Q: How does an antibody grip a site where acidic and basic side chains lie mixed with nonpolar ones? The target is the protein with UniProt accession Q58102.

Target sequence: LMDVHVLFSGGKDSSLSAVILKKLGYNPHLITINFGVIPSYKLAEETAKILGFKHKVITLDRKIVEKAADMIIEHKYPGPAIQYVHKTVLEILADEYSILADGTRRDDRVPKLSYSEIQSLEMRKNIQYITPLMGFGYKTLRHLASEFFILEEIKSGTKLSSDYEAEIRHILKERGESPEKYFPEHKQTRVVGLKKEI

Starting antibody Fv: VH: EVQLVESGGGLVKPGGSLRLSCAASGFTFSDYYMNWVRQTPEKRLEWVAWINTKGSTIYFPDSVQGRFTISRDNAKNSLYLQMNSLRAEDTAVYYCAREPRFGEEYFDYWGQGTTVTVSS VL: DIVMTQTPLSLSVTPGQPASISCKSSQSLLHYQGRTYLNWYLQKPGQSPQLLIYKVSNRFSGVPDRFSGSGSGTDFTLKISRVEAEDVGVYYCMQSIQLPYTFGGGTKVEIK

A: It has to cover nonpolar surface while finding partners for the charges it takes out of water. All structures and outcomes here are computed predictions, with no experiment to confirm them. H: and L: mark the binder's heavy and light chains, target residues have no prefix, and numbering is sequential along each chain.

Q: L:Gln98 in CDR-L3 rests against Pro184. What does L:Q98H do?

A: The mutant scores far below the starting design. It has no reliable pose, so its contacts cannot explain why.

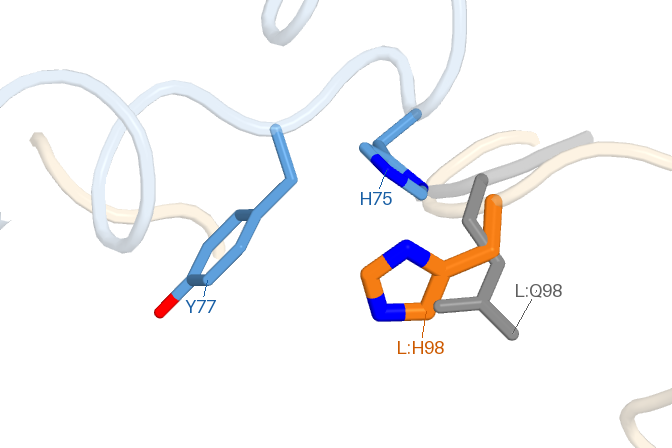
L:Q98H near His75 and Tyr77, with the old binder overlaid on the new pose, the old side chain gray, the new one orange and target residues blue. The close-ups each come from a single predicted structure, whose polar contacts are dashed; some don't hold up in repeat predictions, and the text doesn't count them.

Q: In CDR-H3, H:Arg101 hydrogen-bonds to Ser146 and, through its backbone, to Tyr138, and lies near Lys195. What about H:R101W?

A: The modelled interface improves, making this the current lead. H:Trp101 lies against Arg142, Ala145, Ser146 and Leu151. H:Phe102 trades its Leu151 contact and backbone bond to Tyr138 for contacts with Arg105 and Leu141, while H:Lys54 reaches Ile150. The indole probably helps by covering the helix face and removing a positive charge near Lys195.

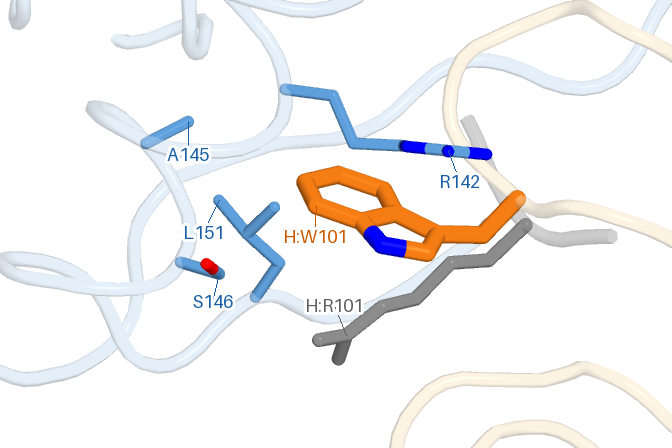
H:R101W with Arg142, Ala145, Ser146 and Leu151.

Q: H:Thr57 in CDR-H2 only grazes Glu152 and Glu153. How does H:T57H fare?

A: Predicted affinity is much lower, and the binder's placement becomes uncertain. A ring may be too bulky beside this strand.

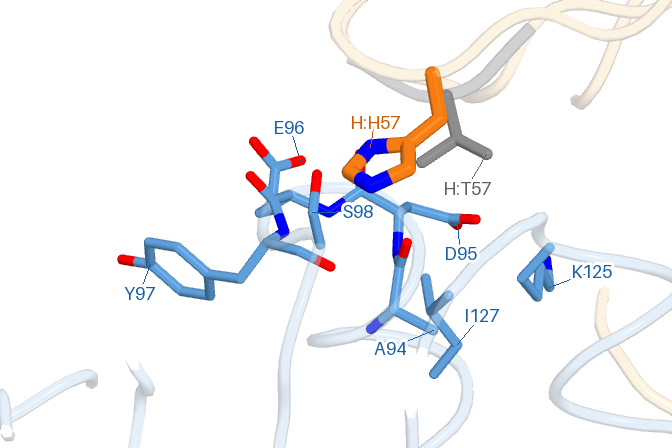
H:T57H near Asp95, Glu96 and Tyr97, with the old binder overlaid on the new pose.

Q: Nearby, H:Tyr59 leans on Lys155. What happens with H:Y59D?

A: It is predicted to destabilize the complex severely, leaving no dependable pose. Aspartate could in principle pair with lysine, but the ring's broad surface may matter more.

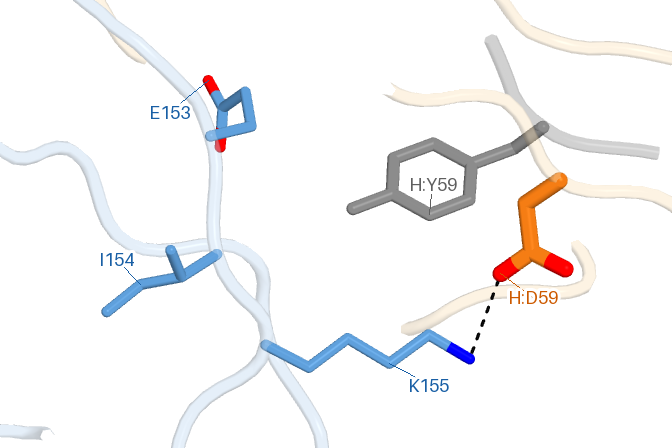
H:Y59D with Glu153, Ile154 and Lys155.

Q: L:His31 in CDR-L1 sits against His186. And L:H31G?

A: The modelled interface deteriorates sharply, with no clear binding arrangement. Glycine removes the ring and may also loosen the loop.

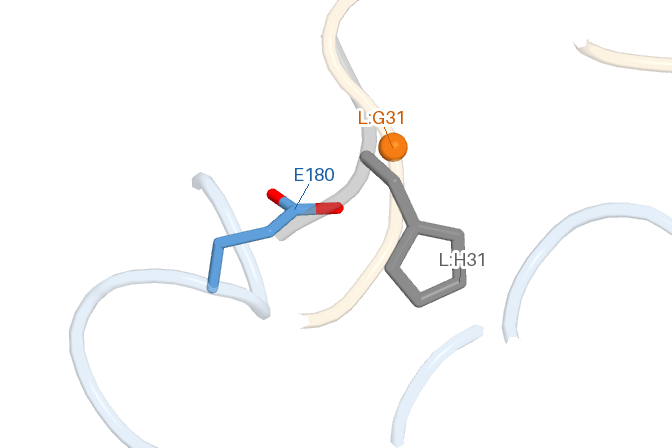
L:H31G near Glu180, with the old binder overlaid on the new pose.

Q: Back at H:Tyr59 and its contact with Lys155, what does H:Y59M give?

A: It scores far below the current lead and cannot be placed reliably. Neither a flexible nonpolar chain nor an acid replaces tyrosine, suggesting that its shape or hydroxyl matters.

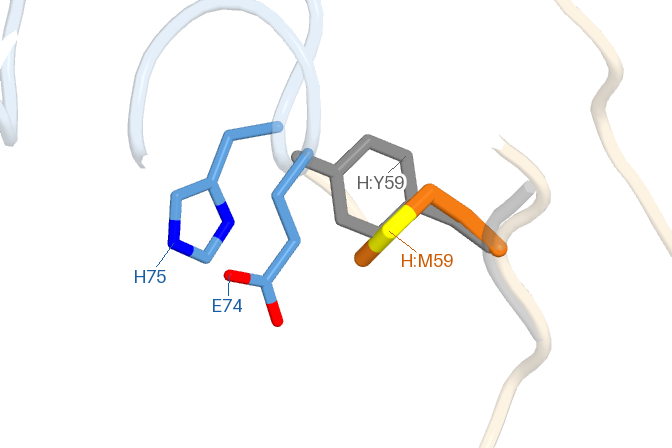
H:Y59M near Glu74 and His75, with the old binder overlaid on the new pose.

Q: H:Lys54 in CDR-H2 now touches Ile150. What follows from H:K54R?

A: This change is predicted to strengthen binding and joins H:R101W in the current lead. H:Arg54 keeps the Ile150 contact and adds a salt bridge to Glu152. Since the charge is unchanged, arginine's reach and broad guanidinium group are the likely reasons.

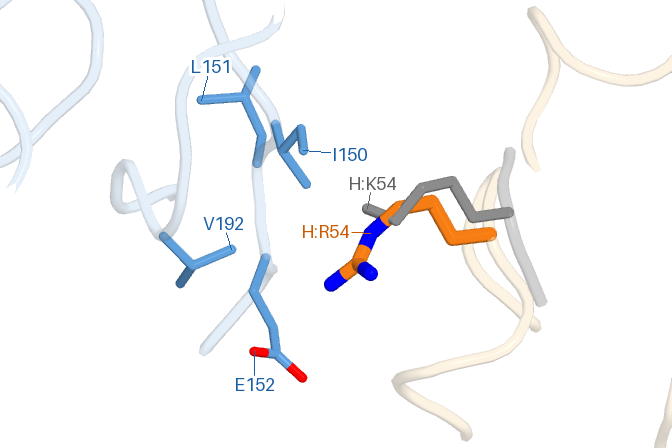
H:K54R with Ile150, Leu151, Glu152 and Val192.

Q: L:Tyr37 in CDR-L1 both presses against His186 and hydrogen-bonds to it. What of L:Y37T?

A: Predicted affinity is far lower, and the pose is doubtful. Threonine retains a hydroxyl but is probably too short for either interaction.

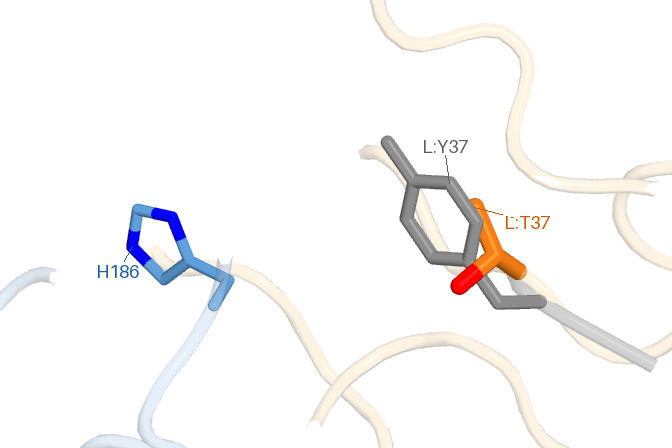
L:Y37T with His186.

Q: L:Leu99 in CDR-L3 lies alongside Lys187. How does L:L99R compare?

A: It is predicted to weaken binding greatly, and no trustworthy pose emerges. A positive charge may be unwelcome so close to that lysine.

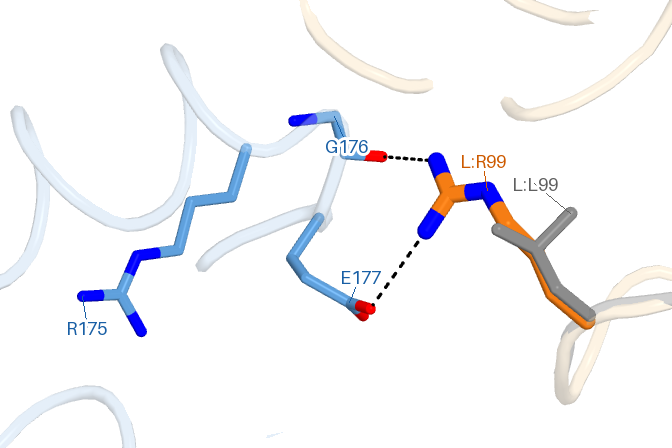
L:L99R near Arg175, Gly176 and Glu177, with the old binder overlaid on the new pose.

Q: L:Gly34 in CDR-L1 just brushes Arg109. What does L:G34N do?

A: The mutant scores far below the current lead, with its placement unresolved. So faint a contact does not explain this, though the loop may need glycine's backbone freedom.

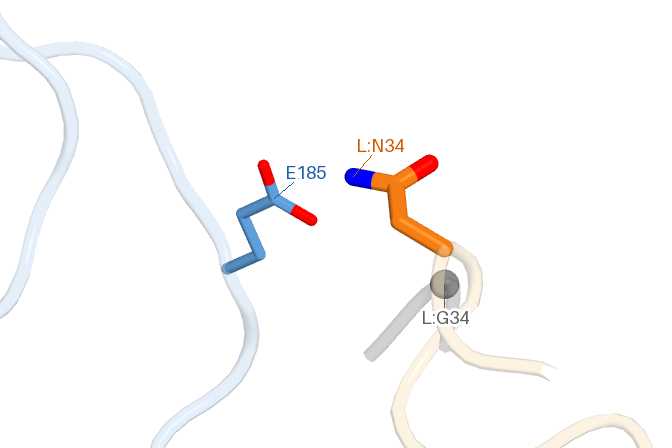
L:G34N near Glu185, with the old binder overlaid on the new pose.

Q: Its neighbour L:Arg35, close to Arg105, forms salt bridges with Asp107 and Asp108 and hydrogen-bonds to the Asp107 backbone. What about L:R35K?

A: Predicted affinity is about the same, and arginine stays. Lysine, still near Arg105, touches and pairs with Asp107 but loses the other bonds. Also lost are H:Asn52's packing against Glu153, L:Leu30's against Tyr77, and L:Tyr32's hydrogen bond to Glu165. A positive charge beside Asp107 may be enough.

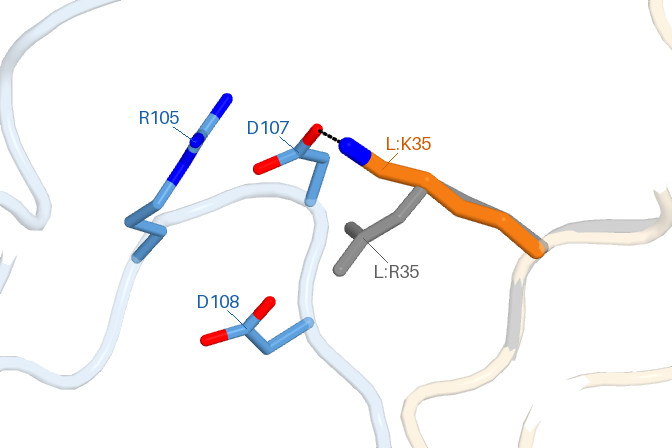
L:R35K with Arg105, Asp107 and Asp108.

Q: H:Gly103 in CDR-H3 has no lasting contact with the target. What comes of H:G103E?

A: It is predicted to stabilize the complex, so the current lead takes it on. H:Glu103 lies against Lys12 and forms salt bridges with Lys12 and Arg105. These apparently outweigh repulsion from nearby Asp13 and Asp107.

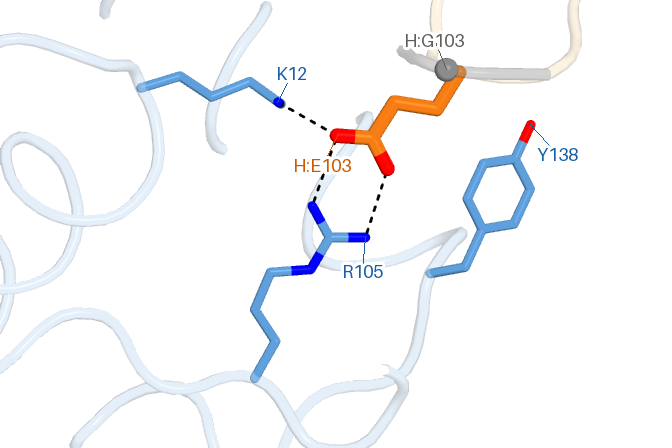
H:G103E with Lys12, Arg105 and Tyr138.

Q: L:Ser96 in CDR-L3 hardly reaches His186. And L:S96N?

A: It scores roughly level with the current lead and is not kept. Asparagine is just as marginal at His186. Elsewhere, H:Glu104 gains a salt bridge to Arg142 and L:Tyr32 a backbone hydrogen bond to Tyr77, while H:Arg54, H:Ser56 and H:Thr57 lose their bonds to Glu152. These shifts may cancel.

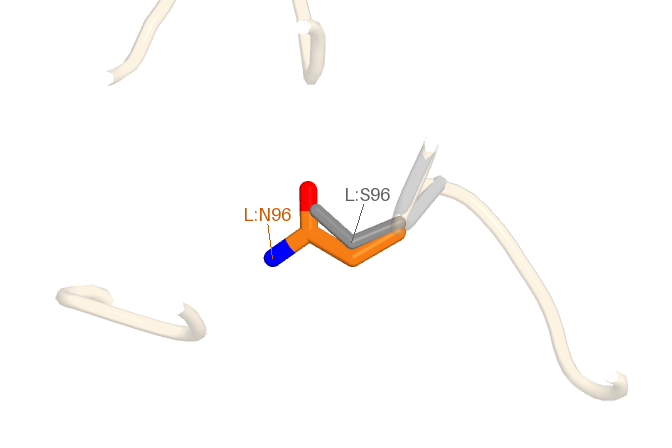
L:S96N, with no target residue near enough to draw.

Q: Next door, L:Ile97 touches Pro184, and its backbone hydrogen-bonds to His186. How does L:I97F fare?

A: The modelled interface deteriorates, so isoleucine remains. Phenylalanine preserves both interactions, but packing is lost between H:Trp101 and Ser146, H:Glu103 and Lys12, and L:His31 and His186. New contacts appear too, including H:Glu105 against His186, so the cause is unclear. The larger ring may shift how the binder sits.

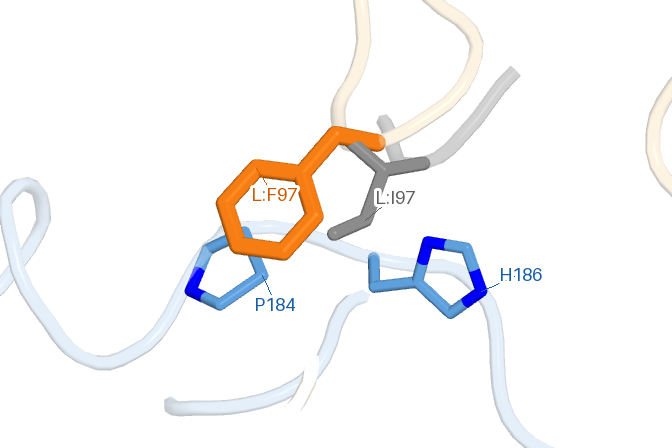
L:I97F with Pro184 and His186.

Q: Which design comes out best overall?

A: The one combining H:R101W, H:K54R and H:G103E. It scores far above the start, and its interface is predicted with confidence.

Its sequence: VH: EVQLVESGGGLVKPGGSLRLSCAASGFTFSDYYMNWVRQTPEKRLEWVAWINTRGSTIYFPDSVQGRFTISRDNAKNSLYLQMNSLRAEDTAVYYCAREPWFEEEYFDYWGQGTTVTVSS VL: DIVMTQTPLSLSVTPGQPASISCKSSQSLLHYQGRTYLNWYLQKPGQSPQLLIYKVSNRFSGVPDRFSGSGSGTDFTLKISRVEAEDVGVYYCMQSIQLPYTFGGGTKVEIK

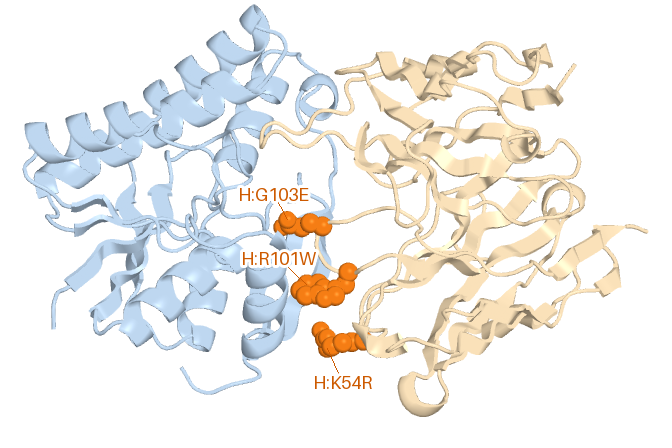
The whole final complex, with the target pale blue, the binder pale orange and the side chains from H:R101W, H:K54R and H:G103E as orange spheres.

Q: What does this target want from a binder?

A: In CDR-H3, the predictions favor aromatics, H:Trp101 and H:Phe102, against the helix around Arg142, followed by an acid, H:Glu103, facing Lys12 and Arg105. Along the strand from Ile150 to Lys155, they favor the long cation H:Arg54 and the ring of H:Tyr59. His186 is best flanked by the rings of L:His31 and L:Tyr37, while Lys187 meets nonpolar L:Leu99 and the acids H:Glu99 and H:Glu105. Near Asp107, either arginine or lysine serves at L:35.

The predictions disfavor replacing the rings at H:59, L:31 and L:37 with smaller side chains, or putting arginine at L:99. They also argue against histidine at H:57 or L:98 and against added bulk at L:Gly34 or L:Ile97, since even a residue with little target contact may leave little room for change.